Substitutions in a nanobody against a Haloplanus DUF4326 protein

The starting design is a 117-residue nanobody (VHH) that lies along a largely helical face of its target, a DUF4326 domain-containing protein from Haloplanus. None of these binders has been made or tested, so all structures and outcomes are computed predictions.

Target sequence, possibly one domain of the protein: MSDTHTLPDDPVEAVRARVRGNLHVPETDHGRRIVHEPSGTELVSGRRFEPTKWIDRRSQFGNPFTLTEDGGDVDSRERAIALYKGWFRGQLAENSDFAHAVHDLYGERLGCWCLPRKCHGEVILEHLATAYGSQ

Starting nanobody: EVQLVESGGGLVQTGGSLRLSCTASGSISIFDFMGWYRQVPGTQYELVAGITSGDRTHYEDSVKGRFTISRDNAKNTLYLQMNSLKPEDTGMYYCAGPRYNRASRSWGQGTQVTVSS

Backbone model:
Amino acid sequence: MSDTHTLPDDPVEAVRARVRGNLHVPETDHGRRIVHEPSGTELVSGRRFEPTKWIDRRSQFGNPFTLTEDGGDVDSRERAIALYKGWFRGQLAENSDFAHAVHDLYGERLGCWCLPRKCHGEVILEHLATAYGSQ
Amino acid sequence: EVQLVESGGGLVQTGGSLRLSCTASGSISIFDFMGWYRQVPGTQYELVAGITSGDRTHYEDSVKGRFTISRDNAKNTLYLQMNSLKPEDTGMYYCAGPRYNRASRSWGQGTQVTVSS
Repeated sequence: MSDTHTLPDDPVEAVRARVRGNLHVPETDHGRRIVHEPSGTELVSGRRFEPTKWIDRRSQFGNPFTLTEDGGDVDSRERAIALYKGWFRGQLAENSDFAHAVHDLYGERLGCWCLPRKCHGEVILEHLATAYGSQ
Repeated sequence: EVQLVESGGGLVQTGGSLRLSCTASGSISIFDFMGWYRQVPGTQYELVAGITSGDRTHYEDSVKGRFTISRDNAKNTLYLQMNSLKPEDTGMYYCAGPRYNRASRSWGQGTQVTVSS
């Protein structure tokens, strides 16, 4: 039985609790970095790290489902990211240019602004990790 | 603002079937994507199935082969046919079909699916 009030306040443990086991969350980065070690692909907070690829709203990878705190009308981060996952899978299936652009993210340091809070970049990194291991 | 109302949930035995409906107050043909989501209280929302404006469908691995998403644009209705139901399919089911940040306002109160062993 999972209960959200039992999640750790520790940012590293909060991120570890929600990522797949093949993703590494380093102890020293305060939950602002998630690493897929086999491919070298990373998700980082652009507040703390220099990304090699931005995946925020200025890119084709950005989450189009905007939170109220950012001027939109989606009232929770969990809903916005759930909607993003559906949108992302649809884009992968329907848009070959998008699918190629996502594949080209392997080995890059992907930058967002949300970590250690959940962000859409986790959807992207999870997909890349899963596809890498399923060959 | 398009309103979505979910229906068709209920109590069913393992191995049973249910058909969920999501009826919109306006045209659903304008959405780039529509999907069914489920939540067990205290957990995150899981995308169960989605359908694009091009009628491409996508399913969460645990439901592939058992669930079928479809839509009828003339009736402004999205469907989820759920066969071979298992206890782990129990949850509150929501539909969403957002465009331009309207998704959160299109989530209804949901429809409960309970699968008894």

Numbering is sequential along each chain and follows no antibody scheme. The nanobody's framework residues Y37, Y45, L47 and W107 cover the target's helix from R79 to K85, while Q44 hydrogen-bonds to target K118. In CDR1, F33 rests on target G86. In CDR2, T52 and R56 engage target E94, and H58 meets target R89. In CDR3, P98 and A103 lie against target F65 and L83, and S104 bonds to the backbone of target D73.

Each trial is compared with the reference, the best design so far, which is initially this one.

Trial 1. Problem: A quick check on F33V with T52Y: gain, loss or wash? Solution: A predicted loss, and the reference stands. F33 covers target G86 and T52 hydrogen-bonds to target E94, but the variant cannot be placed reliably. Valine may be too short, or tyrosine too bulky, and the two effects cannot be separated.

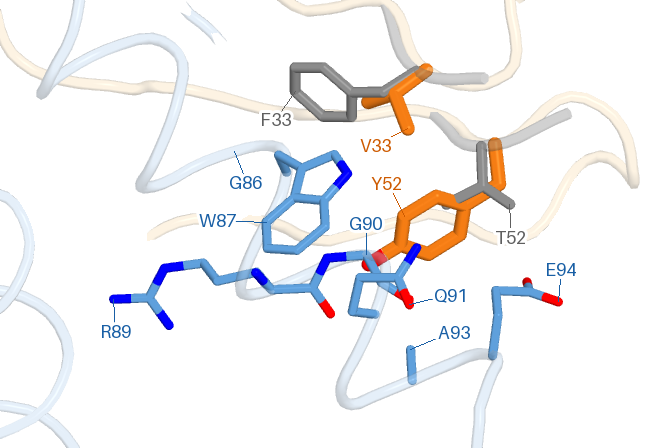
F33V and T52Y laid onto the earlier pose near target G86, G90 and E94, with old side chains gray, new ones orange and target residues blue. The close-ups each come from a single predicted structure, whose polar contacts are dashed; the description keeps to bonds found in a majority of the models.

Trial 2. Problem: Suppose R56N and P98S are swapped in. Is that an upgrade for binding? Solution: No, a predicted downgrade, so neither is kept. R56 forms a salt bridge with target E94, and P98 touches target F65 and L83. The variant's position is uncertain, though losing a charge or putting a polar serine against nonpolar residues could each contribute.

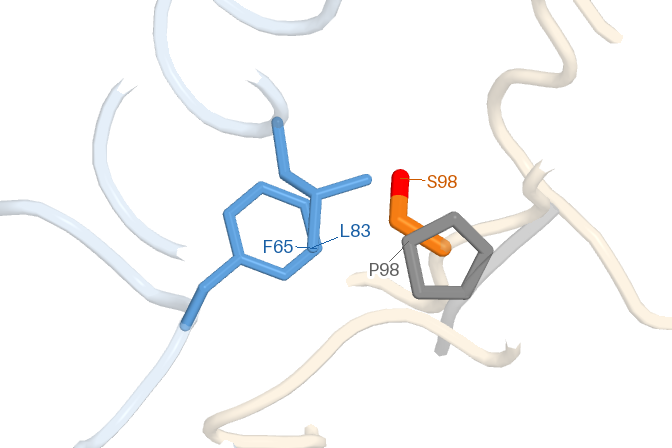
P98S laid onto the earlier pose, beside target F65 and L83.

Trial 3. Problem: Assess whether F33Y with R105P damages binding. Solution: It doesn't; predicted binding improves, and both enter the reference. Y33 extends the ring's coverage from target G86 to G90, glycines that leave the helix surface open to a flat side chain. In CDR3, R105 only grazes target D73, whereas P105 settles against the nonpolar F65 and L83. The binder's Y100 also gains contact with target W87. Better packing in either loop could explain the gain.

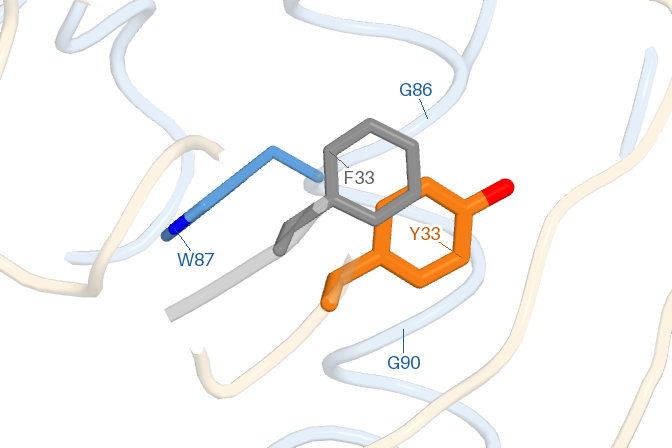
F33Y beside target G86, W87 and G90.

Trial 4. Problem: Y33Q with G54K: gain, loss or wash? Solution: A predicted gain, and both carry forward. Q33 trades ring packing for a hydrogen bond to the backbone of target G86. In CDR2, G54 hardly reaches target E94, but K54 lies against it, plausibly helped by opposite charge. The binder's Y59 backbone and E60 also form a hydrogen bond and a salt bridge, respectively, with target R89. Neither substitution can be credited alone.

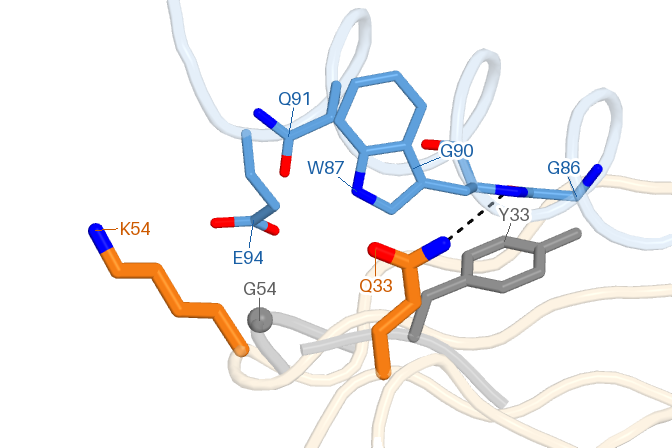
Y33Q and G54K with target G86, G90 and E94.

Trial 5. Problem: Would swapping in P98I and N101K be an upgrade? Solution: Yes, a predicted upgrade, giving a new reference. I98 meets target F65 and W87 just as proline does, perhaps filling the space better. N101 skims target P64 and D73, and K101 makes no lasting contact. The binder's Y100 adds target Q91 and P105 adds target V74, so the benefit may come from how CDR3 settles as a whole.

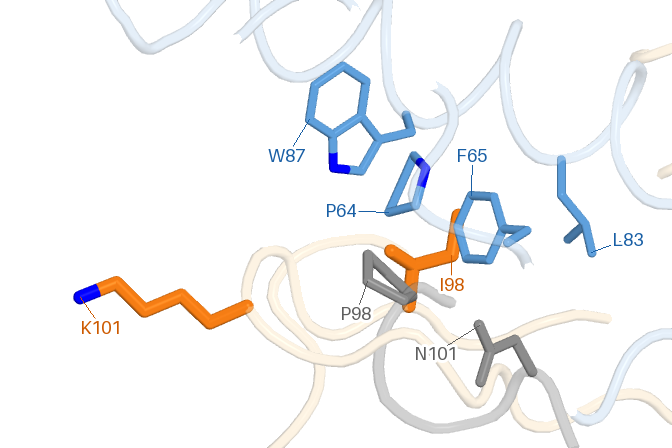
P98I and N101K with target P64, F65, L83 and W87.

Trial 6. Problem: Does Q33R with P105R damage binding? Solution: It does; predicted binding suffers badly, and both are dropped. Q33 bonds to the backbone of target G86, and P105 nestles against target F65, V74 and L83. No dependable arrangement emerges for the variant. Arginine seems ill suited to that nonpolar patch, but the starting design accommodates R105, so R33 may share the blame.

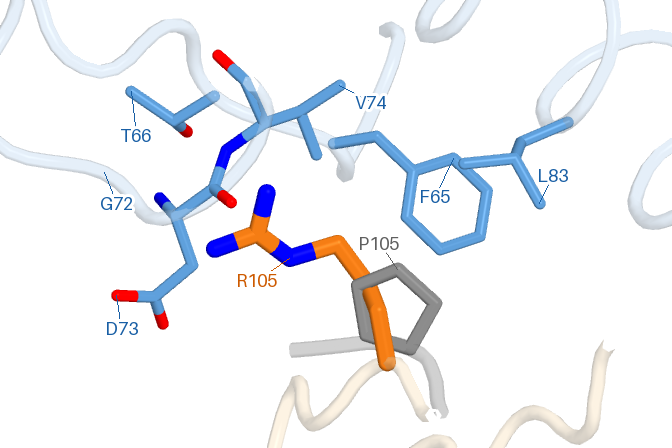
P105R laid onto the earlier pose, near target F65, V74 and L83.

Trial 7. Problem: A quick check on S53F with Y100P: gain, loss or wash? Solution: A predicted wash, leaving the reference unchanged. F53 leans on target E94, which serine scarcely reaches, and the binder's R56 regains its salt bridge there. P100 gives up tyrosine's contacts with target W87 and Q91. The changes may offset each other, or both may matter little.

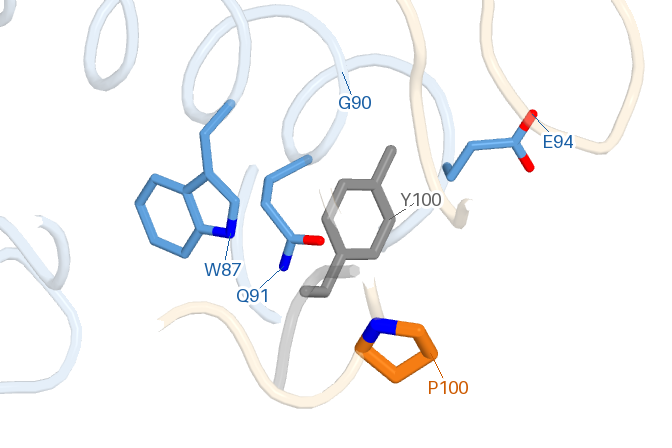
Y100P near target W87, G90 and Q91.

Trial 8. Problem: Suppose T52D, A96P and A103V go in together. Is that an upgrade? Solution: No, a large predicted downgrade, and none is kept. D52 replaces the hydrogen bond to target E94 with a nearby like charge, making repulsion a plausible cause. In CDR3, P96 presses on target L83 and V103 on target F65 and L83, where the alanines make only faint contact. That added bulk may also disturb the fit, since the binder's Q44 and S104 lose packing against target E78 and D73, respectively.

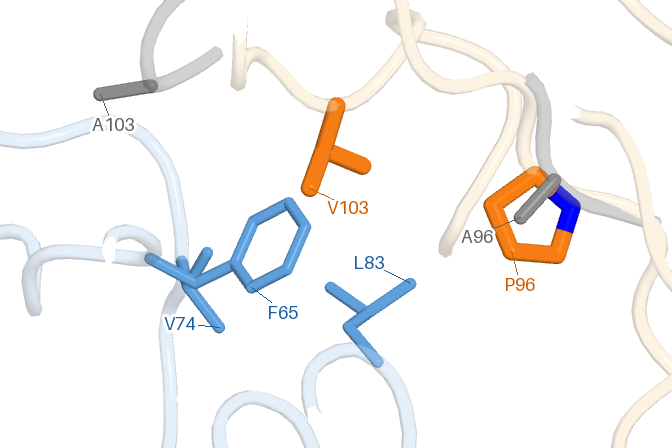
A103V and A96P with target F65, V74 and L83, the old binder laid onto the new pose.

Trial 9. Problem: Assess whether T52Q with Y100I harms binding. Solution: It does; predicted binding suffers, and the reference stays. Q52 touches target G90 and E94 but lacks threonine's hydrogen bond to E94. I100 keeps target W87 and loses Q91. Since trial 7 tolerates losing Y100, the missing bond at position 52 is the likelier cause, though it is not isolated.

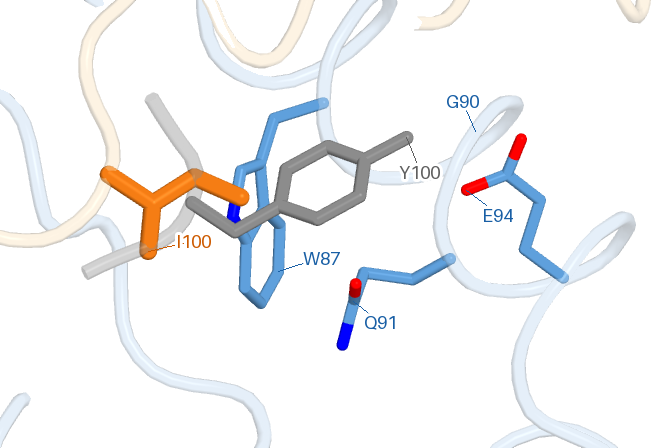
Y100I near target W87, G90 and Q91.

Trial 10. Problem: R56F with Y100E: gain, loss or wash? Solution: A wash in the prediction, so neither is adopted. F56 keeps arginine's packing against target A93 and E94 without its bond to the A93 backbone. E100 lets go of target W87 and Q91, while the binder's H58 picks up target G86. Neither original side chain appears essential here.

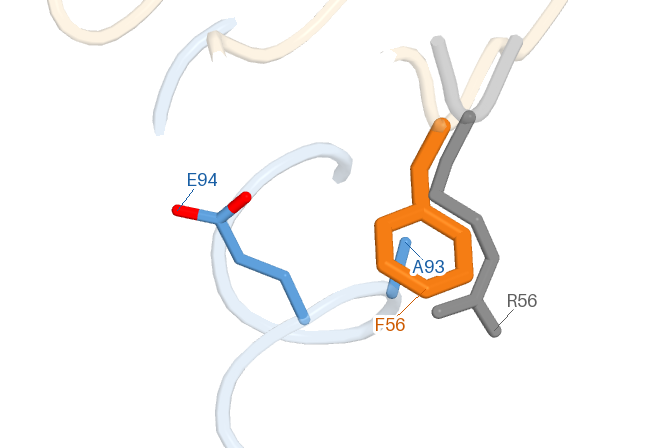
R56F beside target A93 and E94.

Trial 11. Problem: Would Q33T, Y59G and Y100W make an upgrade? Solution: No, more of a predicted wash, and the reference holds. T33 loses the bond to target G86, and CDR2 position 59 only brushes target R89 before and after. W100 spreads over target W87, G90 and Q91 and bonds to W87 through its backbone. The binder's K54 and R56 gain salt bridges with target E94. These gains may simply balance the loss at position 33.

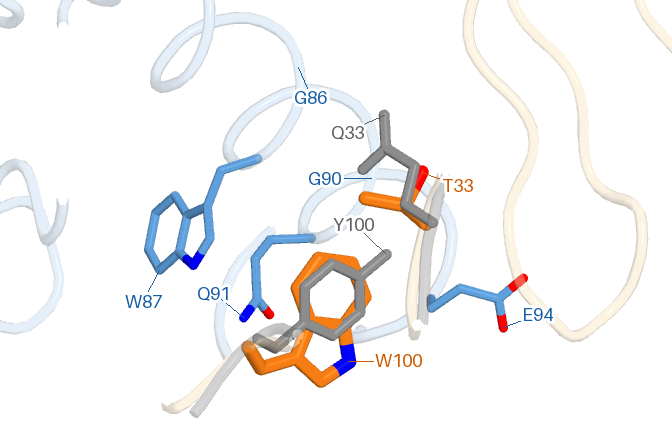
Y100W and Q33T with target G86, W87, G90 and Q91.

Trial 12. Problem: Does Y59R with S104E damage binding? Solution: It does; predicted binding falls, and both are discarded. Position 59 remains at the fringe of target R89, now with a matching positive charge. E104 still touches target D73 but exchanges serine's hydrogen bond for a close like charge. Losing that bond may be what costs most.

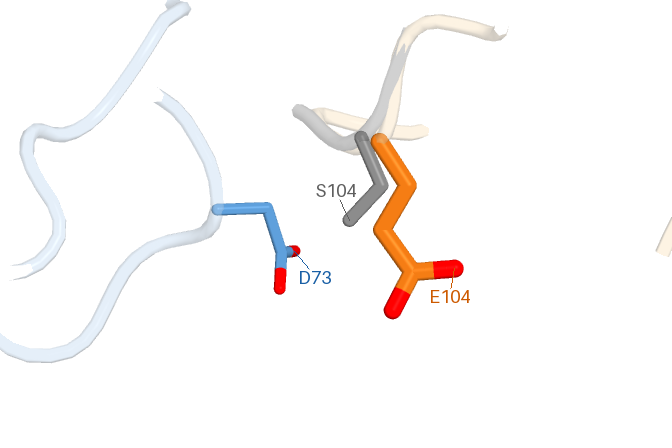
S104E beside target D73.

Trial 13. Problem: A quick check on Q33Y, R102G and S104D: gain, loss or wash? Solution: A predicted gain, and all three join the reference. Y33 gives up glutamine's hydrogen bond but covers target G86, R89 and G90. Position 102 stays peripheral, though glycine may let CDR3 bend more easily. D104 sits near the like charge of target D73 yet bonds to it through the backbone, so an acid here is evidently tolerable. The framework contacts shift too: Y37 bonds to the backbone of target A82 and G86, and Q44 to that of target R18, while some packing is lost.

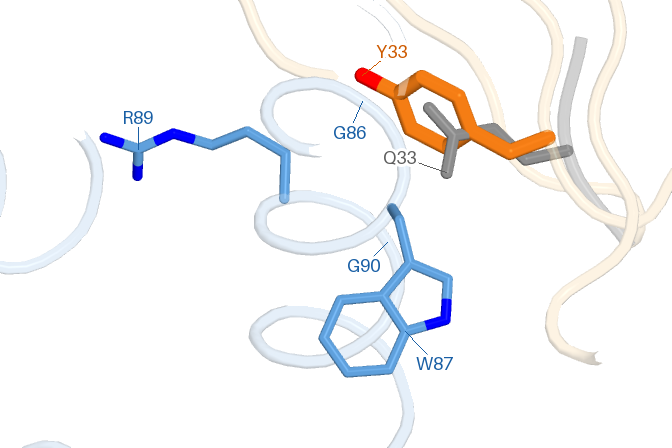
Q33Y with target G86, R89 and G90.

Trial 14. Problem: Suppose T52S, I98R and G102K are swapped in. Is that an upgrade? Solution: No, a steep predicted downgrade, so the reference is retained. T52 bonds to target E94, G102 is marginal, and I98 sits among target F65, L83, G86 and W87. The variant has no trustworthy placement. Forcing a charge into that nonpolar site is a likely cause, although the other substitutions may contribute.

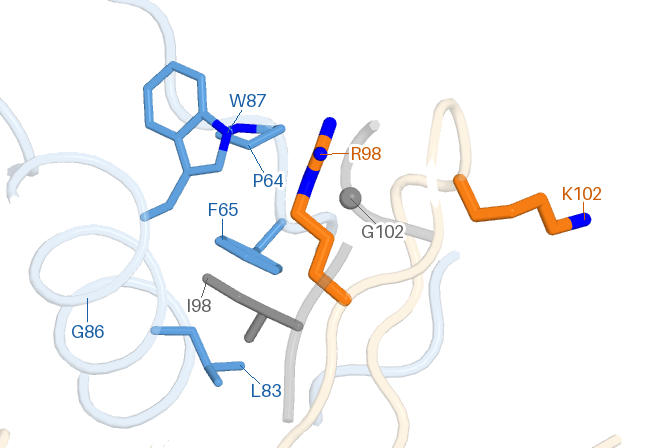
I98R and G102K with target P64, F65, L83 and W87.

Trial 15. Problem: Assess whether K101I with D104R damages binding. Solution: It does; predicted binding suffers, and neither is kept. I101 rests on target P64, which lysine hardly meets. R104 touches target D73 but loses the backbone hydrogen bond. The binder's Y37 and Q44 also lose their bonds to target G86 and R18, despite framework gains elsewhere. Opposite charge beside D73 apparently does not make up for this.

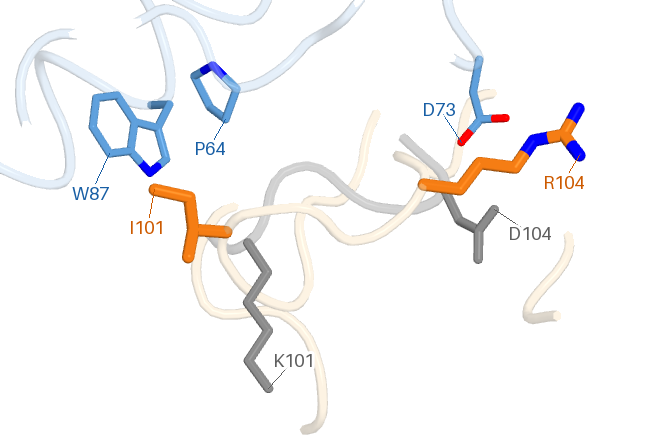
D104R and K101I with target P64 and D73.

Trial 16. Problem: Y100V with D104Y: gain, loss or wash? Solution: A predicted wash, with no change of reference. V100 sheds tyrosine's packing on target W87, G90 and Q91 and its bonds to G90 and E94, but keeps the backbone bond to W87. Y104 preserves the backbone bond to target D73 without the like charge, and the binder's R56 recovers its salt bridge to target E94. Backbone contacts may matter more than side chains at these two positions.

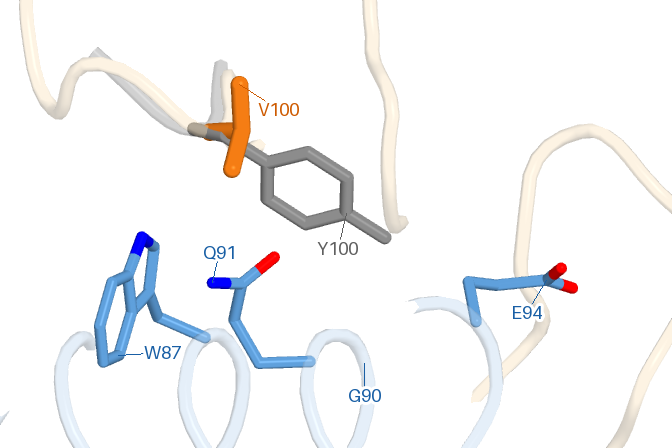
Y100V near target W87, G90, Q91 and E94.

The best design comes from trial 13 and carries F33Y, G54K, P98I, N101K, R102G, S104D and R105P relative to the start. Its predicted binding is far better, and its interface is modelled with confidence.

Final nanobody: EVQLVESGGGLVQTGGSLRLSCTASGSISIFDYMGWYRQVPGTQYELVAGITSKDRTHYEDSVKGRFTISRDNAKNTLYLQMNSLKPEDTGMYYCAGIRYKGADPSWGQGTQVTVSS

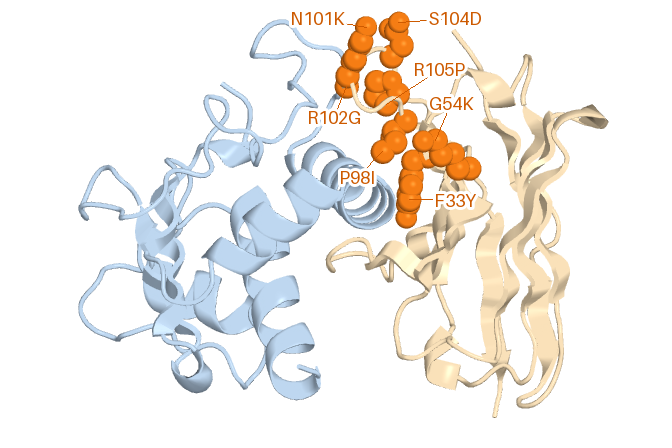
The whole final complex, with the target pale blue, the binder pale orange and side chains that differ from the start as orange spheres.

Because substitutions always come in groups, the lessons for single positions are inferences. The predictions favor nonpolar side chains, I98 and P105, on the target's patch around F65 and L83, with I98 also reaching W87. They favor tyrosine at binder position 33 over target G86 and G90, with glutamine a workable alternative. At target E94 they favor hydrogen bonding from T52, with K54 nearby. The framework's Y37, Q44, Y45, L47 and W107 provide broad contact throughout, though they are never varied.

Binder positions 56 and 100 appear more forgiving. At 104, a hydrogen bond to target D73 tracks the outcomes better than charge does. The predictions argue against replacing T52, especially with an acid, against polar or charged residues at 98, against restoring arginine at 105, and against glutamate or arginine at 104.